# Editing a minibinder against uracil-DNA glycosylase

The surface covered on uracil-DNA glycosylase, the repair enzyme that removes uracil from DNA, consisted mostly of loops, with a few helical residues among them. It offered a tryptophan, a tyrosine and a leucine to pack against, backbone groups available for hydrogen bonds, and a stretch rich in arginine and lysine. The 86-residue minibinder laid its second helix across this surface, supported by the following loop and its other helices.

Target sequence: MIEHRVWCPAGYQQSGIAGQRIAIAGHSHTSDEPDNAAMTENCLKKVISGEYPNLQFFNRVPGYFGCDDRAGFWNSVLFFNFVPSIVGARSEWNNNGTKEQNEAGRARVQRILDKYKPDKLFVFTKKGWDQFPPTLEDQKVRPLVEPLNWHTYQTASGHEVKAIGLPHPDRAKKATQIERVKALMAS

Starting binder sequence: SKLSPENDKLVKEVKAALKELEAAYRAFPATDEEGKALKERAHMIIKEAHLMLDDIEEDEDDDVDEDQYKFRIALYKGLAQAMQNH

Structure prediction before any mutation:
């Protein structure tokens, strides 16, 4: 199975967003082209260059962080999709992924967090978030704290990642998402 | 439905426009370079639309961005017409 490399630009470590290392997750890529390990990197390059101007995920997310510069934002954050390989190729429009793809995605999350050690993880796919590996709160190691109900992952080095699952950016009201993002960023 | 009547109607309108776009997409031969680029863009937009609709099924709150949905309806109809008139 092909595994897409994570988008990790120099700005992720050098500047981040508001001095923090931020990871953003979507659900999956589609393509009629053969799958390949550079799929995510190529997508982000085309988003940044303006060749892909119509994907609302990439258009709306920067504004949640108070960033008006789309190219600058995406050059400053880590990005990956939950499913590590193409879903919906051959025009089926089914985004479920296979059992093997979803299992691989779930296992990869911890490897990504261990390697890149983000401070915050924003998962903008409810479908994907429901399949993420158990958090410390899911495992009852840590209580879920209202009102934001963010979750915690711990990396192999002991670094803690605060994470939240949020609606797809194309669905939810912008003001609601700005408030949710601001609150987690301040935590 | 977990959605208010107004939001449920709006989601149904998005789905109808998406079906129109999907029909145009399937019928579009994409024989020249401009047509191939248009079909690829439509493919990614249809995929994103299905991801968004999947999130509605997974989400328990009635948080729908009405202006964004109206924008999507216009986008899908415009893309469908662009392929039909190509």

All structures and binding changes described here were predicted by computation, and none was observed experimentally. Each mutant was made from the best design up to that point, called the baseline, and all edits were to the binder.

## Y25F/E48L

Binder Y25, in helix 1, rested on target W93. Binder E48, in helix 2, lay against target L55, Q56 and H168 and hydrogen-bonded to the backbone of Q56 and F57. With Y25F/E48L, predicted binding came out far weaker than for the baseline, and no reliable pose emerged. Leucine cannot make those backbone bonds, which made E48L a plausible cause, although the edits were not separated.

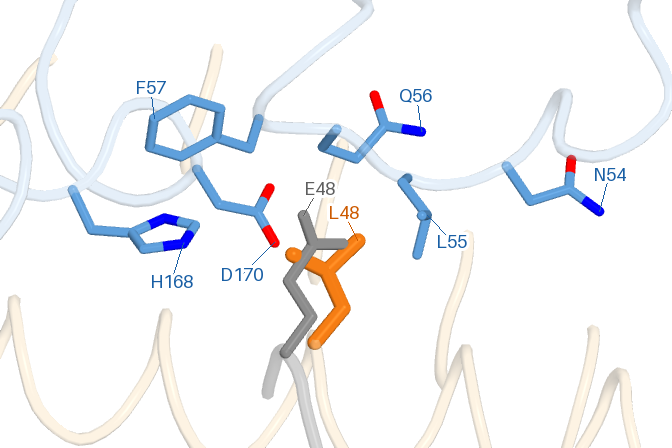
E48L, with the mutant overlaid on the earlier pose near target Q56, F57 and H168, showing the old side chain in gray, the new one in orange and target residues in blue. The close-ups each come from a single predicted structure, whose polar contacts are dashed; the text counts only contacts that most of the models share.

## H43F/R72H

Binder H43, in helix 2, touched target T30, S31 and W93 and hydrogen-bonded to D32, while binder R72, in helix 3, formed a salt bridge with target D170. Judged against the baseline, the mutant's modelled hold was neither firmer nor looser. The phenylalanine kept the packing and added target R90, and the new histidine hydrogen-bonded to D170. Each probably replaced enough of what it removed, but neither was carried forward.

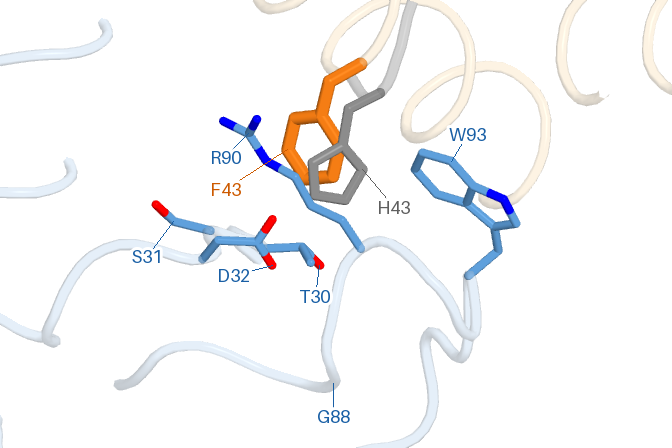
H43F among target T30, S31, D32, R90 and W93.

## E22I

Binder E22, in helix 1, only grazed target W93. Predicted affinity for E22I declined steeply from the baseline, and the binder could not be placed with confidence. So slight a contact did not explain the loss, though the position may prefer a polar side chain to a β-branched hydrophobic one.

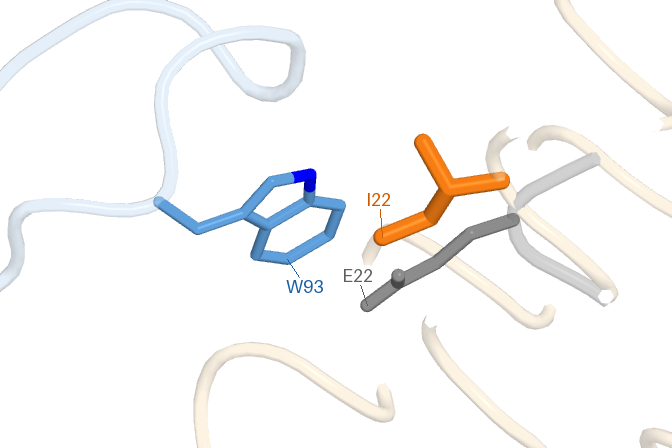
E22I beside target W93.

## I45R/Q68Y

Binder I45, in helix 2, leaned on target N54, and binder Q68, in helix 3, hydrogen-bonded to target R60 and D170. The I45R/Q68Y mutant was predicted to engage the target far less strongly than the baseline did, with no dependable pose. Tyrosine may have fitted poorly into the glutamine's polar network, or arginine may have been unwelcome beside N54; the pair left that open.

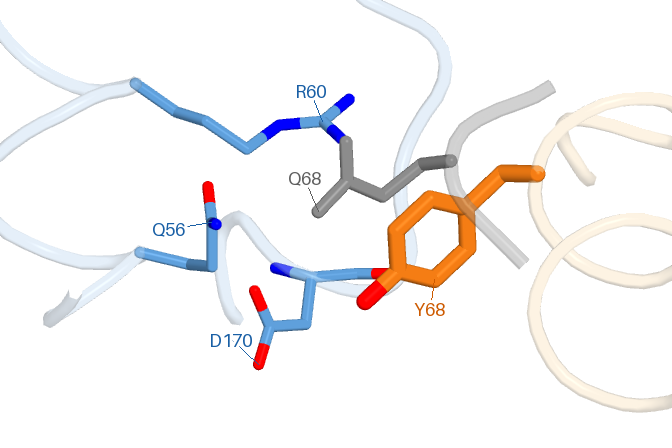
Q68Y with target Q56, R60 and D170.

## D55N

Binder D55, late in helix 2, hydrogen-bonded to the backbone of target K126 and H168. With D55N, computed binding came out much weaker than for the baseline, and the pose became uncertain. Asparagine is nearly the same size as aspartate, so the likely loss was the carboxylate, which suits both backbone amides and basic surroundings.

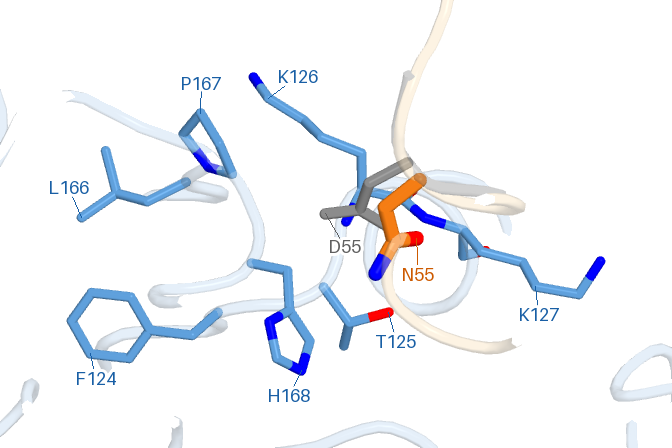
D55N, with the mutant overlaid on the earlier pose near target K126, K127, P167 and H168.

## A23K

Binder A23, in helix 1, had no consistent contact with the target. Against the baseline, the predicted grip of A23K was essentially unchanged. The lysine found no steady partner either, presumably why it mattered little, and the starting design remained the baseline.

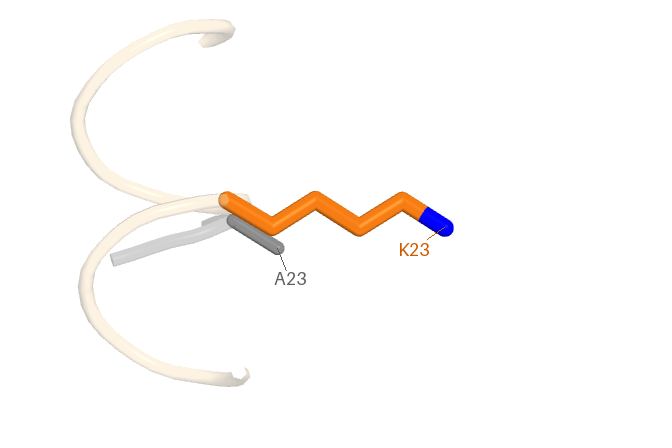
A23K, with no target residue near enough to draw.

## Y69L

Binder Y69, in helix 3, lay against target R171. Predicted affinity for Y69L showed a large improvement, and this mutant became the baseline. Leucine still touched R171, while binder D55 gained a salt bridge to that arginine and contact with target P167. Some contacts disappeared, including the bond from binder H43 to target D32. The smaller side chain may have let R171 settle closer to D55, an indirect benefit.

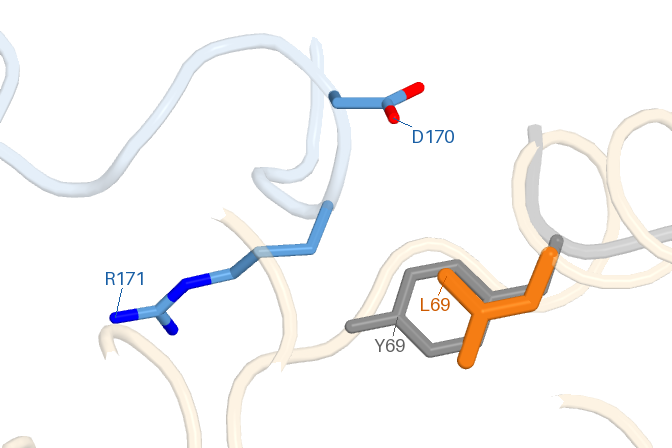
Y69L next to target D170 and R171.

## E48V

Binder E48 bonded to the backbone of target Q56 and F57, but also sat near the like charge of target D170. In the model, E48V engaged the target far less strongly than the baseline did. Valine merely brushed D170, and binder E40 and H43 lost contacts further along the helix. The glutamate's reach and backbone bonds apparently outweighed any repulsion, consistent with Y25F/E48L.

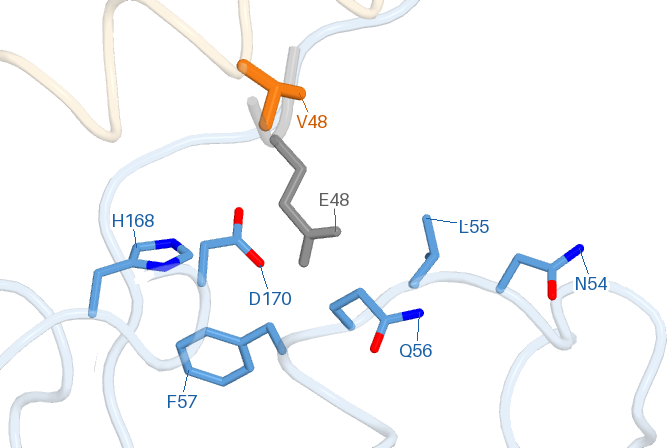
E48V facing target L55, Q56, F57, H168 and D170.

## R41N/L79Y

Binder R41, in helix 2, scarcely reached target N54, and binder L79, in helix 3, made no lasting contact. With R41N/L79Y, predicted binding came out stronger than for the baseline, and both edits were kept. The asparagine hydrogen-bonded to the backbone of target E51 and the tyrosine to target N54, while binder E58 gained a salt bridge with target K127. Either new hydrogen bond could have helped secure this target loop.

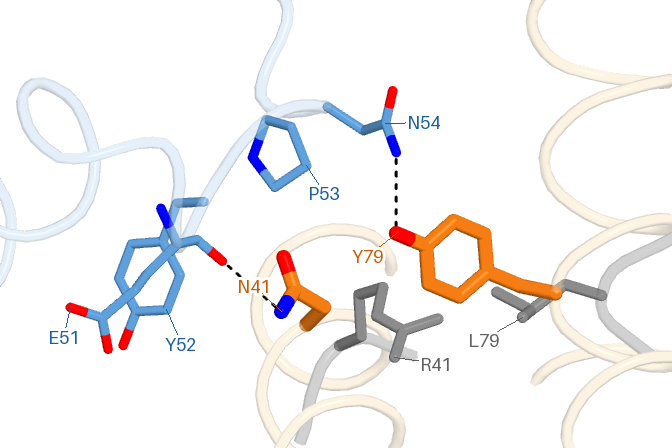
R41N/L79Y around target E51, Y52, P53 and N54.

## R26F/Y79L

Binder R26, in helix 1, skimmed target W93, and binder Y79 held its new bond to target N54. Judged against the baseline, the computed hold of R26F/Y79L was looser. Neither replacement touched the target consistently. That fitted a useful role for the tyrosine, although R26F might also have carried a cost.

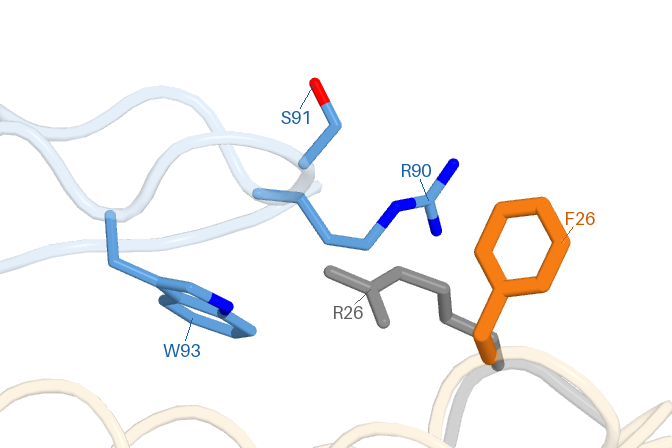
R26F near target R90, S91 and W93.

## K47D

Binder K47, midway along helix 2, hydrogen-bonded to target S28, N95 and the backbone of V87, and lay against H29 and T30. Predicted affinity for K47D showed no real departure from the baseline. Aspartate gave up those bonds but made one to target T30. Tolerance of a charge reversal suggested that the lysine contributed less than its contacts implied.

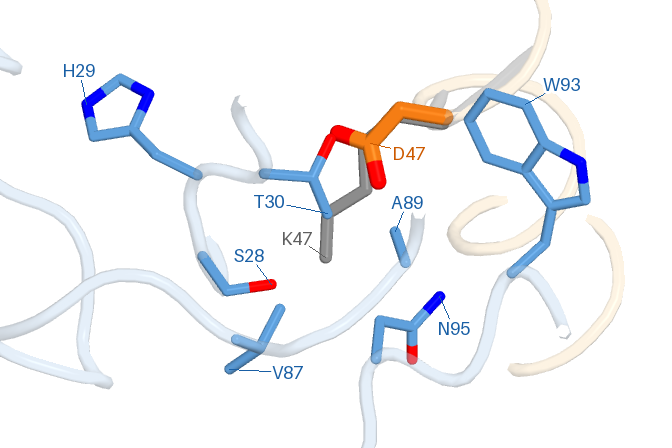
K47D among target S28, T30, V87 and N95.

## K47H

The baseline still carried K47, bonded to target S28, V87 and N95. The K47H mutant was expected to engage the target about as strongly as the baseline did. Histidine bonded to the side chain and backbone of S28 and touched T30. These target loops seemed able to accommodate quite different polar groups, and lysine stayed.

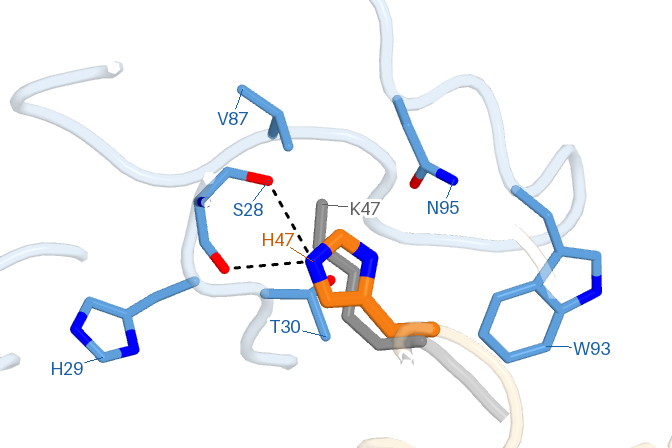
K47H among target S28, H29, T30 and N95.

## D59A

Binder D59, in the loop after helix 2, formed a salt bridge with target R171. With D59A, modelled binding came out stronger than for the baseline, and the edit was carried forward. Alanine hardly touched R171, but binder D63 took up a salt bridge to it and the backbone of binder D62 bonded to target K173. Binder D55 meanwhile let go of target K126. Removing an aspartate from a crowded acidic loop may have allowed a better arrangement of the rest.

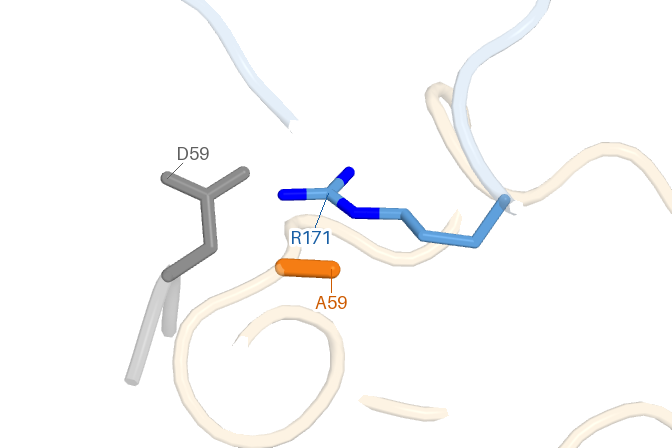
D59A beside target R171, with the old binder overlaid on the new pose.

## I46K

Binder I46, in helix 2, sat against target W93. Relative to the baseline, the predicted hold of I46K was about the same. Lysine only brushed target E92, and binder Y25, H43 and H50 also lost their packing with W93. The contacts did not explain why this cost so little, and isoleucine was retained.

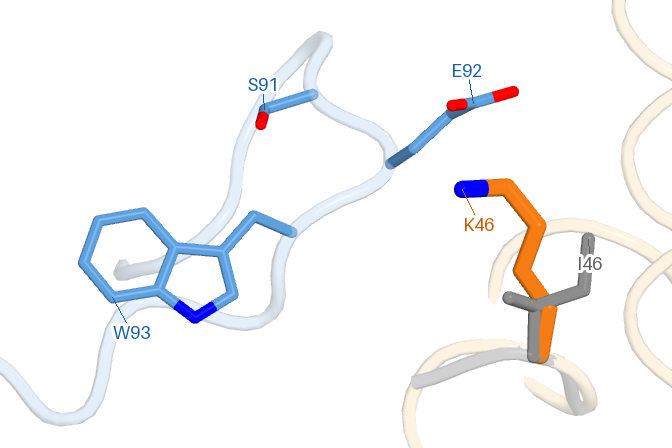
I46K near target S91, E92 and W93.

## D55Y/D62M

Binder D55 now bonded to the backbone of target H168 and paired with target R171, while binder D62, in the loop, reached target K173 through its own backbone. Computed affinity for D55Y/D62M fell far below the baseline. Tyrosine bonded to target T125 and methionine lay against target P167 and R171, but the salt bridge was gone and binder I45 and E48 lost packing. As with D55N, the missing carboxylate was a likely cause, though D62M may have contributed.

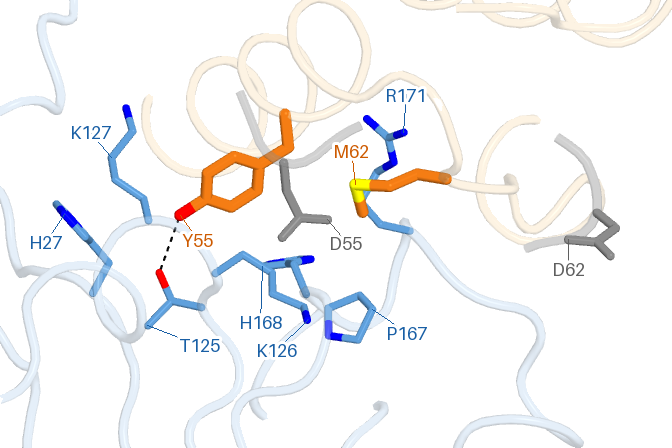
D55Y/D62M with target T125, K127, P167, H168 and R171.

## E22Q

In this baseline, binder E22 rested against target W93. The E22Q mutant was predicted to engage the target about as well as the baseline did, and was not kept. Glutamine preserved the contact. Taken with E22I, this suggested that shape or polarity mattered more here than charge.

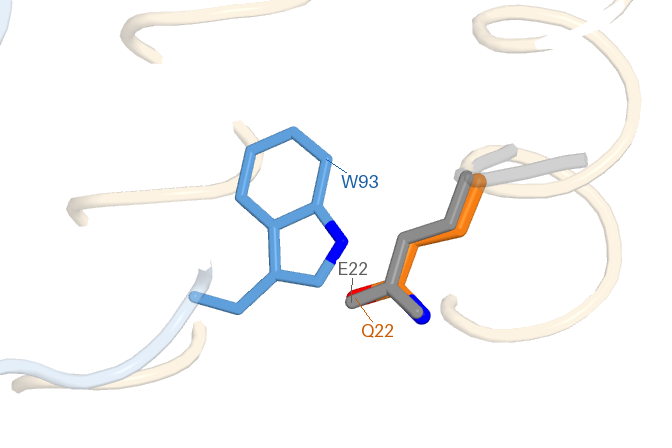
E22Q beside target W93.

## E40W/N41R

Binder E40, in helix 2, formed a salt bridge with target K46 and a hydrogen bond with target Y52, and binder N41 bonded to the backbone of target E51. With E40W/N41R, predicted binding came out weaker than for the baseline. Tryptophan kept a bond to Y52 and touched target S31 but lost the salt bridge, while arginine only grazed target E51 and P53. Either missing polar interaction could have accounted for the decline.

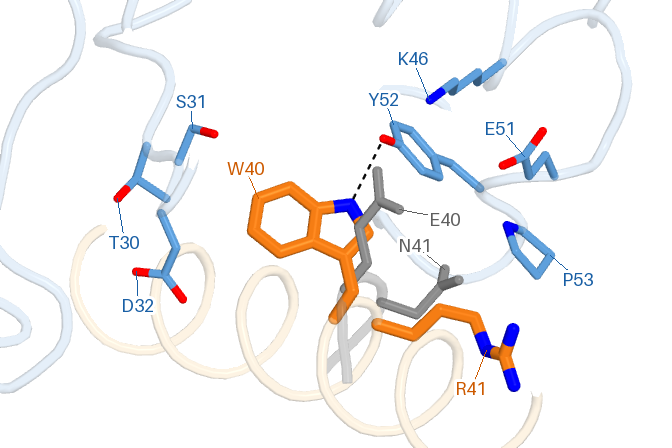
E40W/N41R near target S31, K46, E51, Y52 and P53.

## R41N/D59A/Y69L/L79Y

The best design combined Y69L, R41N/L79Y and D59A. Its interface was modelled with confidence, and its predicted binding was far stronger than that of the starting design.

Final binder sequence: SKLSPENDKLVKEVKAALKELEAAYRAFPATDEEGKALKENAHMIIKEAHLMLDDIEEAEDDDVDEDQLKFRIALYKGYAQAMQNH

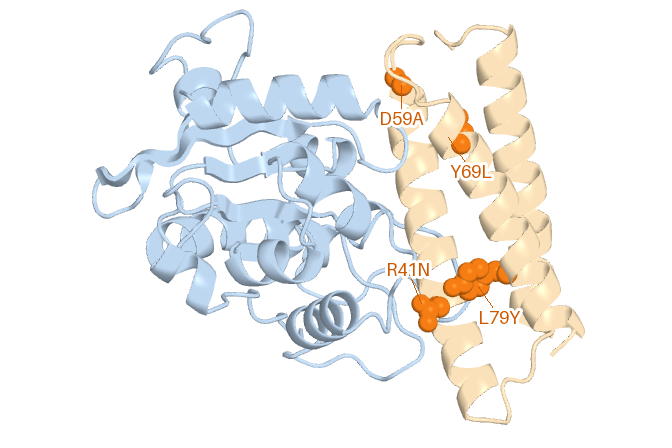
The final complex, with the target in pale blue, the binder in pale orange and side chains that differ from the start as orange spheres.

The predictions favored a second helix anchored by carboxylates: E48 against the backbone of target Q56 and F57, and D55 against target H168 and R171. Around that arginine they preferred leucine to tyrosine at binder position 69 and alanine to aspartate at 59, leaving binder D55 and D63 to pair with it. Along the target loop from E51 to N54 they favored the hydrogen-bonding side chains of binder E40, N41 and Y79, although these were only tested in pairs of edits.

Binder positions 23, 43, 46, 47 and 72 tolerated the replacements tried, and position 22 accepted glutamate or glutamine. The changes to avoid, by these predictions, were removing the carboxylate at 48 or 55, placing isoleucine at 22, and combining arginine at 45 with tyrosine at 68.